# Fitting a nanobody to a thioredoxin family protein

A negatively charged glutamate sits on a strand just after a pair of glycines, beside a patch of hydrophobic side chains that extends onto the last helix. This is our site on the target, a thioredoxin family protein from Nocardioides, possibly represented by just one domain. Every structure and outcome here is computed, and none comes from a binding experiment.

Target: MTLGLVRPTTDDDFTDVVLGAAGPVLVAFHAGASAPPYVDDLAYDAPWLTCVRLDADRWPRTPAAYRVLRLPTVLVFAGGEPVLTLDGGQPLVTVRRLLDALR

Starting nanobody: QVKLEESGGGSVQAGGSLRLSCAASGHISRINVMGWFRQVPGKEREGVARIYGRRGNTWYADSVRDRFTISQDNAKNTVYLQMNSLKLEDTAIYYCTLIDNDPGSPPGATVVWGQGTQVTVSS

The two are predicted to dock like this:
Amino acid sequence: MTLGLVRPTTDDDFTDVVLGAAGPVLVAFHAGASAPPYVDDLAYDAPWLTCVRLDADRWPRTPAAYRVLRLPTVLVFAGGEPVLTLDGGQPLVTVRRLLDALR
Amino acid sequence: QVKLEESGGGSVQAGGSLRLSCAASGHISRINVMGWFRQVPGKEREGVARIYGRRGNTWYADSVRDRFTISQDNAKNTVYLQMNSLKLEDTAIYYCTLIDNDPGSPPGATVVWGQGTQVTVSS
């Protein structure tokens, strides 16, 4: 179930959408249709958090710039830099507790 | 294991100033975020200020912008919150926080919270 709350970002708009954002931005780097299961839940439950996804097969420059070596990988950006690396197997409660420190 | 030690809280009259300190001990990666939250009993915690350790960029809640300044001393793993022009509504328990992001070590990132220090502003 995709609610449309996790918007795509690309190599061409990443700076404006992610680095230029006023608040924290969660970026799910993925290949094809797969993303960590908690990303849709966070987008629904955490309206203070901007959630985007980037297809690393199509947009390889940004993953390379941030040394994203495994897919899926989730990075949280704040203040123009990556501040959290989240792994796709973490329980949602753990992910929410980490994100609370950026709210 | 990282520990946070807060100090500098207390009572002050409105319009006055206080400086909070938070010293981190233990291993801290260069990719980290330190900051301050505050909580009024019966309300949810709210973010006050953060400093992003790699570049030193800062963030402030609108309610404290231009009155509070966060800074860091990397040699001592310490952050400071200078609170000027204090108002009655700044009365709260202030918590230091640390996000330590080490993508090479599972689980990748951890968050540590201080025990809290009381700030009381009176008229």

Residues are numbered sequentially along each chain, not by an antibody scheme. The binder's CDR2 loop starts out facing the target's Ala78, Gly79 and Glu81, while CDR3 lies against the target's strand from Val83 to Thr85 and its helix around Leu98. Each design changes the template, the best binder so far, and is compared with it.

## Design 1

What happens with Tyr52Thr in CDR2, plus Ile99Leu and Thr110Val in CDR3?

Prediction: The changes are predicted to weaken binding greatly. In the template, Tyr52 rests against target Ala78 and Gly79, Ile99 meets target Leu84, Ala101 and Leu102, and Thr110 grazes the helix. Small, polar threonine may replace the aromatic ring poorly, but the model cannot place this binder reliably enough to tell.

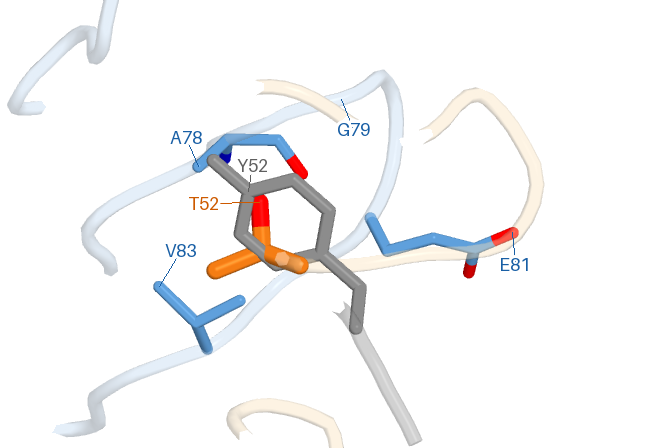
Tyr52Thr near target Ala78, Gly79, Glu81 and Val83, with the old side chain gray, the new one orange and target residues blue. Throughout, dashed lines are the polar contacts of just the one model drawn; a bond that most other predictions lack is treated as absent in the text.

## Design 2

How do Arg55Tyr and Asn57Ser in CDR2 fare alongside Ile99Pro?

Prediction: This design is far less likely to bind, by the model, and its position is uncertain. It removes a positive charge near target Glu81 and shortens the side chain that hydrogen-bonds to target Gly79's backbone. Proline also constrains the backbone and may not reach the hydrophobic patch as Ile99 does.

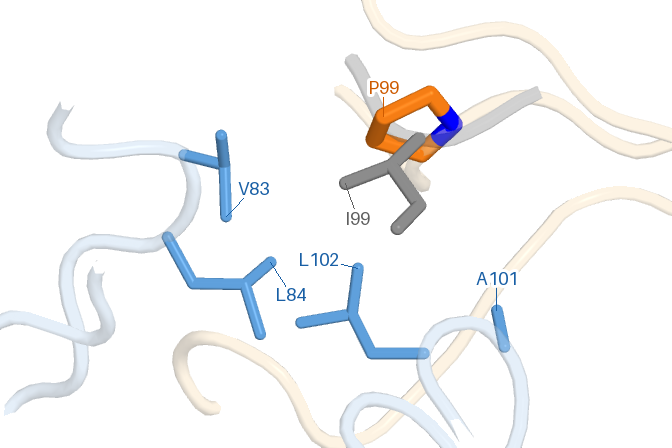
Ile99Pro, laid onto the template's pose, near target Val83, Leu84, Ala101 and Leu102.

## Design 3

What follows from Arg54Asn in CDR2 with Pro103Arg and Val111Ile in CDR3?

Prediction: Much weaker binding is predicted, with no dependable arrangement of the complex. The template's Arg54 lies against target Glu81, Pro103 brushes target Thr85, and Val111 sits on target Leu98 and Ala101. Losing proline might loosen CDR3, or isoleucine might fit the helix differently.

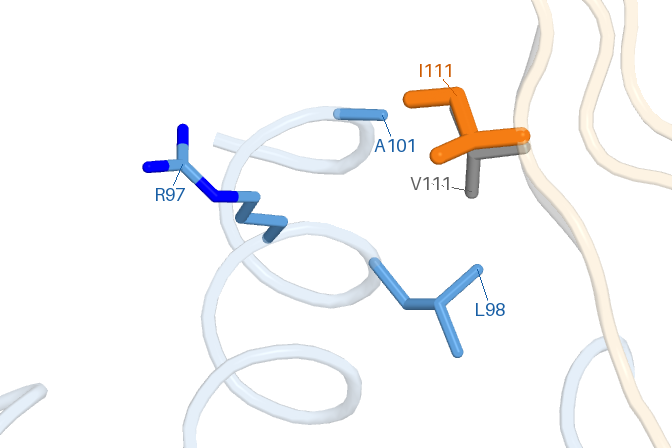
Val111Ile beside target Arg97, Leu98 and Ala101.

## Design 4

What do Ile99Val, Asn101Lys and Thr110Ser do to CDR3?

Prediction: They are predicted to diminish binding. The shorter Val99 keeps target Leu84 but loses Ala101 and Leu102. Lys101 only skims target Pro82 and Val83, giving up asparagine's hydrogen bonds to target Thr85, and Ser110 makes no lasting contact. Both lost packing and lost hydrogen bonding could contribute.

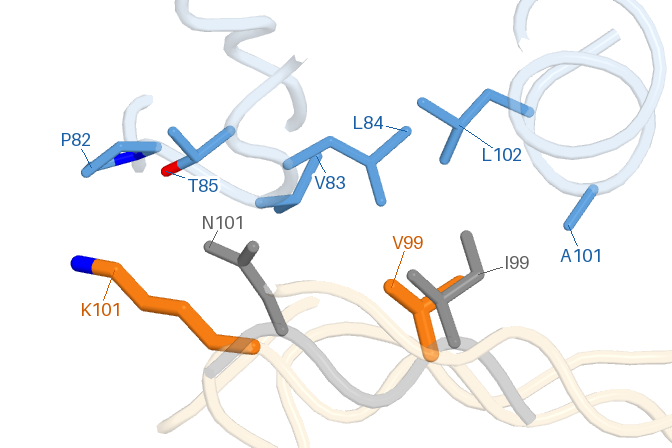
Ile99Val and Asn101Lys with target Pro82, Val83, Leu84, Thr85, Ala101 and Leu102.

## Design 5

How does CDR3 respond to Asn101Arg, Ala109Gly and Val111Asp?

Prediction: The binder is predicted to bind far more weakly, and the model settles on no clear placement. Long arginine may miss Asn101's hydrogen bonds to target Thr85, while glycine removes a lightly touching methyl group. Aspartate puts a charge where Val111 covers target Leu98 and Ala101, which is usually costly on a nonpolar surface.

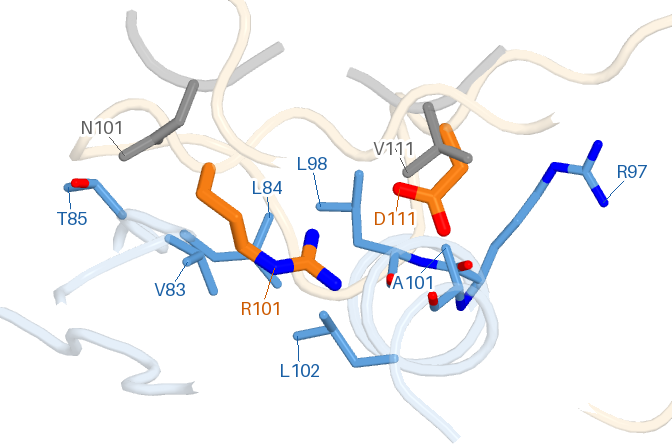
Asn101Arg and Val111Asp, laid onto the template's pose, near target Val83 to Thr85, Arg97, Leu98, Ala101 and Leu102.

## Design 6

What is the effect of Tyr52Val, Ile99Leu and Ser105Thr?

Prediction: Together they are predicted to strengthen binding, and this design becomes the template. Val52 keeps target Ala78 and trades Gly79 for Glu81. Leu99 holds target Leu102 and reaches Leu98 in place of Leu84 and Ala101. Position 105 stays clear of the target.

Elsewhere, binder Ile31, Val33 and Arg55 gain packing against target Val83, Leu102 and Glu81, respectively, while Val111 leaves target Ala101. Design 1 also has Leu99, so its companions evidently matter. Nonpolar valine may suit position 52 better than the similarly shaped threonine.

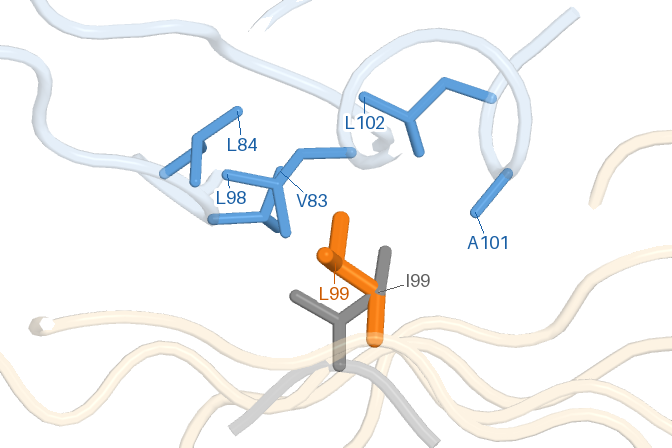
Ile99Leu among target Val83, Leu84, Leu98, Ala101 and Leu102.

## Design 7

Where do Arg54Gly, Asn57Thr and Asn101Asp lead?

Prediction: This design is predicted to bind more tightly, so all three changes pass into the template. Thr57 adds a hydrogen bond to target Gly79's backbone, and binder Ile31 gains contact with target Glu81. Gly54 gives up a salt bridge to that glutamate, although binder Arg55 forms one in the new template. Asp101 keeps target Leu84 and the bond to Thr85's backbone, but loses Val83 and the bond to Thr85's side chain. The contacts alone do not explain the net gain.

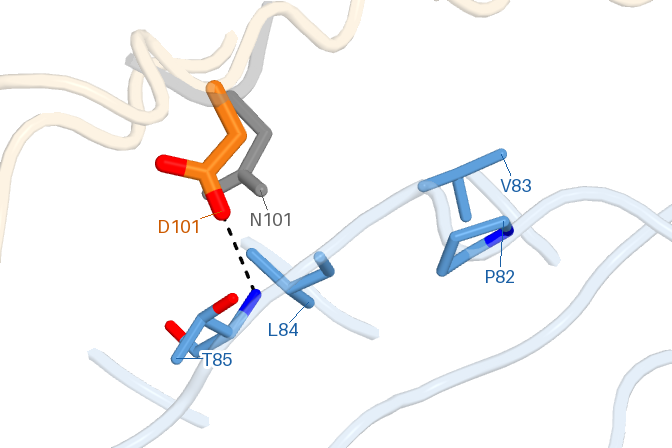
Asn101Asp beside target Pro82, Val83, Leu84 and Thr85.

## Design 8

What comes of Arg55Asn with Asp100Gln and Pro107Thr in CDR3?

Prediction: A steep drop in binding is predicted, and the complex cannot be modelled with confidence. Neither Asp100 nor Pro107 contacts the target consistently in the template. Suspicion therefore falls on position 55, where neutral asparagine cannot replace the salt bridge to target Glu81.

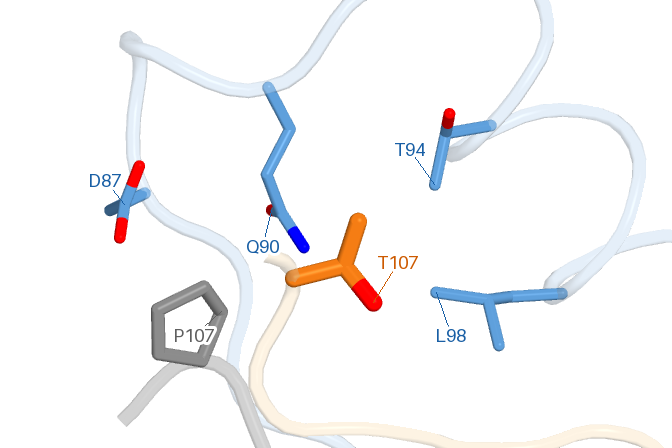
Pro107Thr, laid onto the template's pose, near target Asp87, Gln90, Thr94 and Leu98.

## Design 9

And if Arg55Asn comes with Ile31Val in CDR1 and Thr105Ser?

Prediction: By the model, binding is much less likely, again without a trustworthy placement. Thr105 has no regular contact to lose, but valine shortens a side chain that rests on target Glu81. The repeated result with Asn55 supports a role for the salt bridge without isolating it.

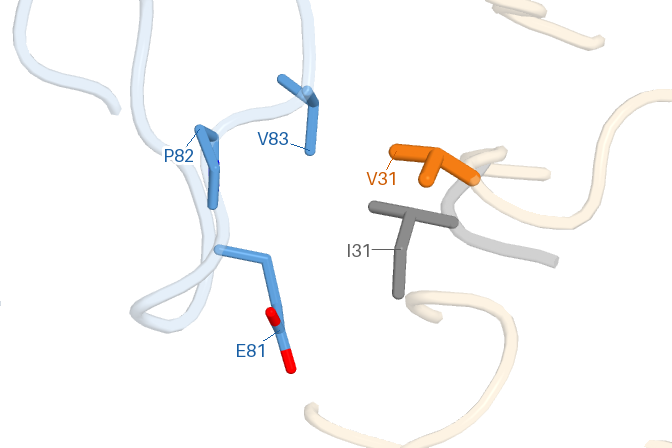
Ile31Val, laid onto the template's pose, near target Glu81, Pro82 and Val83.

## Design 10

How do Arg50Lys and Gly53Phe in CDR2 combine with Asp101Leu?

Prediction: The combination is predicted to diminish binding sharply, leaving the binder's position unresolved. Arg50 hydrogen-bonds to the backbone of target Leu102 and Arg103, and lysine keeps the charge without arginine's broad hydrogen-bonding group. Phenylalanine adds bulk beside target Glu81, and leucine's side chain cannot hydrogen-bond to target Thr85.

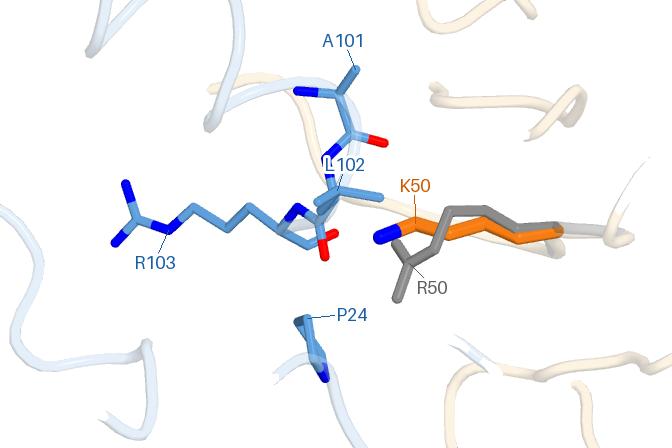
Arg50Lys, laid onto the template's pose, near target Pro24, Ala101, Leu102 and Arg103.

## Design 11

What about Ile31Leu, Arg50His and Gly53Tyr?

Prediction: This binder, too, is predicted to bind much more weakly, with no convincing fit. Histidine probably cannot match Arg50's reach to the target's chain end, and leucine reshapes the contact with target Glu81. As in design 10, Arg50 goes while a ring replaces Gly53, so the two effects cannot be separated.

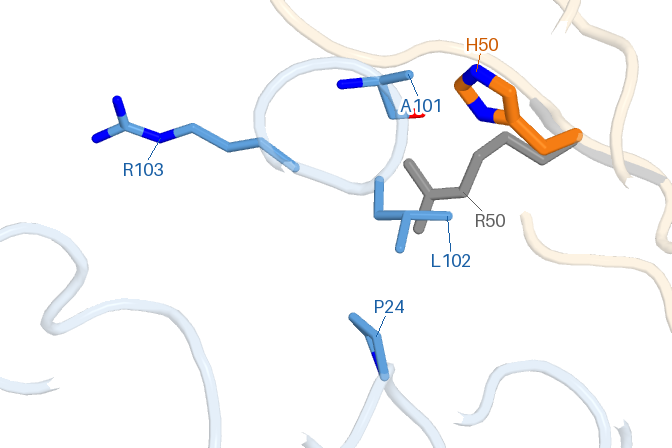
Arg50His, laid onto the template's pose, near target Pro24, Ala101, Leu102 and Arg103.

## Design 12

What do the larger side chains of Val33Met, Val52Ile and Val111Ile bring?

Prediction: They are predicted to weaken binding substantially. Met33, in CDR1, meets target Ala101 instead of Val83 and Leu102. Ile52 keeps valine's partners, while Ile111 exchanges target Arg97 for Ala101. Binder Asn32 and Pro103 gain contacts along the strand, but Ile31 leaves target Glu81, Thr57 loses its hydrogen bond and Leu99 leaves target Leu98. The added bulk seems to shift the whole interface.

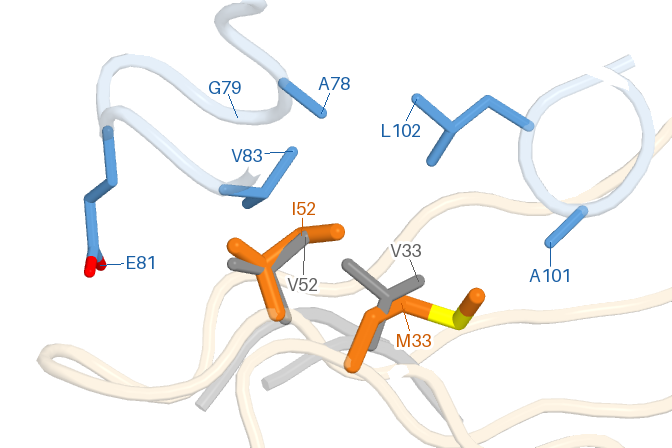
Val52Ile and Val33Met with target Ala78, Gly79, Glu81, Val83, Ala101 and Leu102.

## Design 13

How does the binder fare with Asp100Gln, Asp101Asn and Pro107Ile?

Prediction: These changes are predicted to boost binding, and they join the template. Unlike proline, Ile107 engages the target, resting on Thr94 and hydrogen-bonding to Gln90 through its own backbone. Gln100 lightly touches target Val83 and Leu84, and Asn101 keeps aspartate's contacts. The wider interface may explain the gain, as may removing two negative charges facing a largely nonpolar patch.

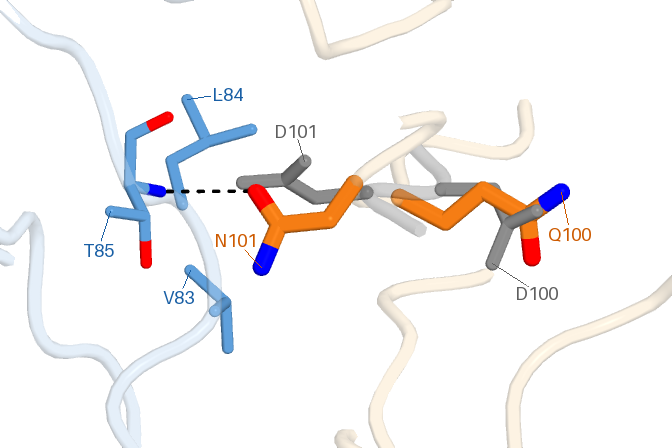
Asp101Asn and Asp100Gln beside target Val83, Leu84 and Thr85.

## Design 14

What results from Ile31Ser and the reversions Thr57Asn and Leu99Ile?

Prediction: The model makes this design far less likely to bind. Asn57 and Ile99 keep their predecessors' contacts, but small, polar Ser31 loses isoleucine's packing on target Glu81 and Val83. Binder Arg55 loses its salt bridge and its bond to target Gly80, while Ile107 swaps its bond to target Gln90 for one to Asp87 and gains some packing. Ile31 may help support the arrangement around the glutamate.

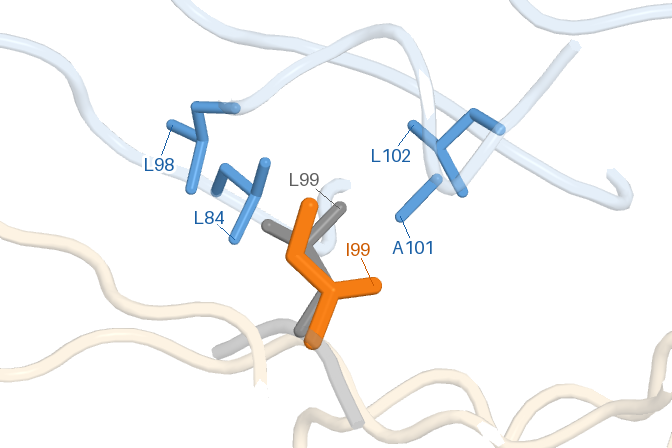
Leu99Ile among target Leu84, Leu98, Ala101 and Leu102.

## Design 15

What do Gly53Pro, Ile107Val and Val111Gly do?

Prediction: Binding is predicted to weaken severely. Val107 preserves isoleucine's contacts, but Gly111 loses valine's packing on target Arg97 and Leu98. Pro53 has no stable contact, and binder Ile31 and Arg55 both lose packing on target Glu81, though framework Phe37 gains target Arg103. Proline may distort CDR2 while glycine leaves the helix uncovered.

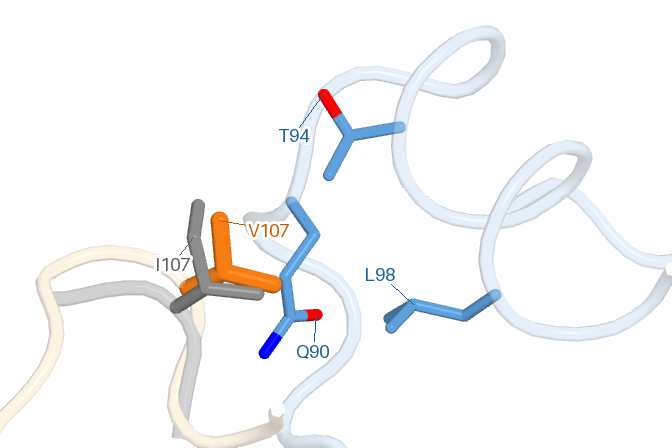
Ile107Val near target Gln90, Thr94 and Leu98.

## Design 16

How do Val52Gly, Gly54Arg and Gln100Met play out?

Prediction: The design is predicted to bind more weakly. Gly52 loses valine's packing on target Ala78 and Glu81, and Met100 merely grazes target Leu84. Arg54 bonds to Glu81 through its backbone, without a salt bridge. Binder Ile31 leaves that glutamate, Thr57 loses its hydrogen bond, and Ile107 shifts toward target Leu86 and Asp87. Removing valine may unsettle CDR2.

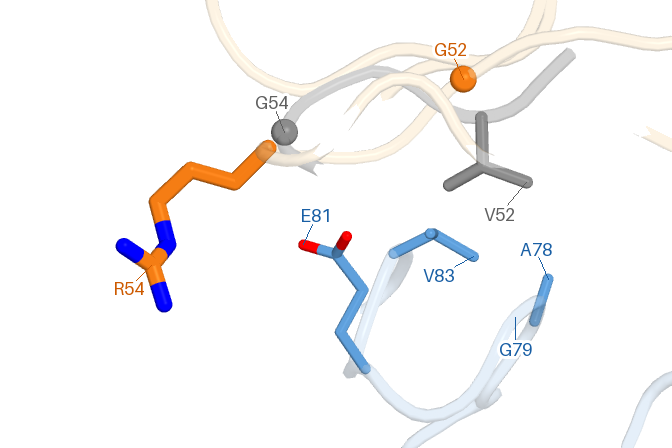
Val52Gly and Gly54Arg beside target Ala78, Gly79, Glu81 and Val83.

## Design 17

What happens when Gly53Pro and Ile107Val accompany Arg55Phe?

Prediction: A large loss of binding is predicted. Phe55 still lies against target Glu81 but loses the salt bridge and the hydrogen bonds to Gly80 and Glu81. Pro53 again makes no lasting contact. Val107 touches target Gln90, Thr94 and Leu98 without the backbone bond, while binder Ile31 and Val111 lose packing. Nonpolar contact seems a poor substitute for arginine's polar interactions, though proline may share the blame.

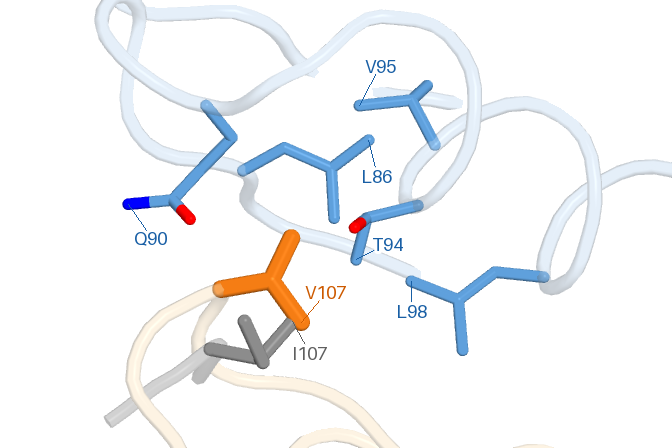
Ile107Val with target Leu86, Gln90, Thr94, Val95 and Leu98.

## What the target wants

Design 13 is the best overall, with a confidently modelled interface and much stronger predicted binding than the start. It carries Tyr52Val, Arg54Gly, Asn57Thr, Ile99Leu, Asp100Gln, Ser105Thr and Pro107Ile, with Asn101 restored.

Final nanobody: QVKLEESGGGSVQAGGSLRLSCAASGHISRINVMGWFRQVPGKEREGVARIVGGRGTTWYADSVRDRFTISQDNAKNTVYLQMNSLKLEDTAIYYCTLLQNDPGTPIGATVVWGQGTQVTVSS

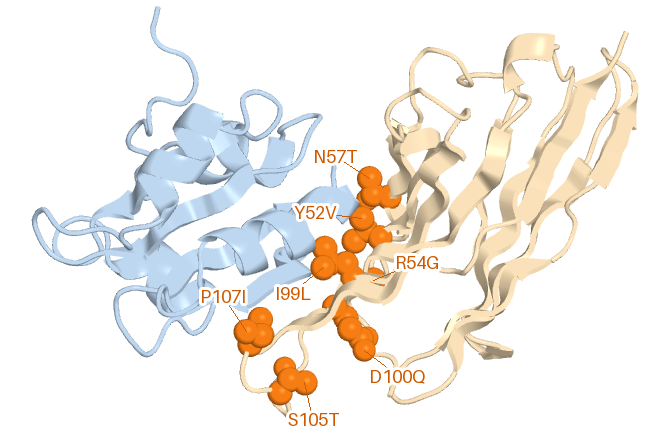
The final complex, with the target pale blue, the binder pale orange and side chains that differ from the start as orange spheres.

Because changes always come in groups, preferences at single positions are inferences. Around target Glu81, the predictions favor binder Arg55 for a salt bridge, Ile31 and Val52 for nonpolar packing, flexible Gly53, and Thr57 to bond with target Gly79's backbone. At the target's chain end, they favor Arg50 as a long hydrogen-bond donor.

Across the strand and helix, the predictions favor medium-sized aliphatic side chains: binder Val33 on target Val83 and Leu102, Leu99 amid the target's leucines, Ile107 on target Thr94 and Val111 on target Arg97 and Leu98. Binder position 101 suits a short hydrogen-bonding side chain, asparagine or aspartate, facing target Thr85.

The predictions argue against replacing Arg50 or Arg55, putting a ring at binder position 53, or placing a long positive side chain at 101. They also disfavor enlarging the binder's interface valines, stripping them to glycine or putting a charge against target Leu98.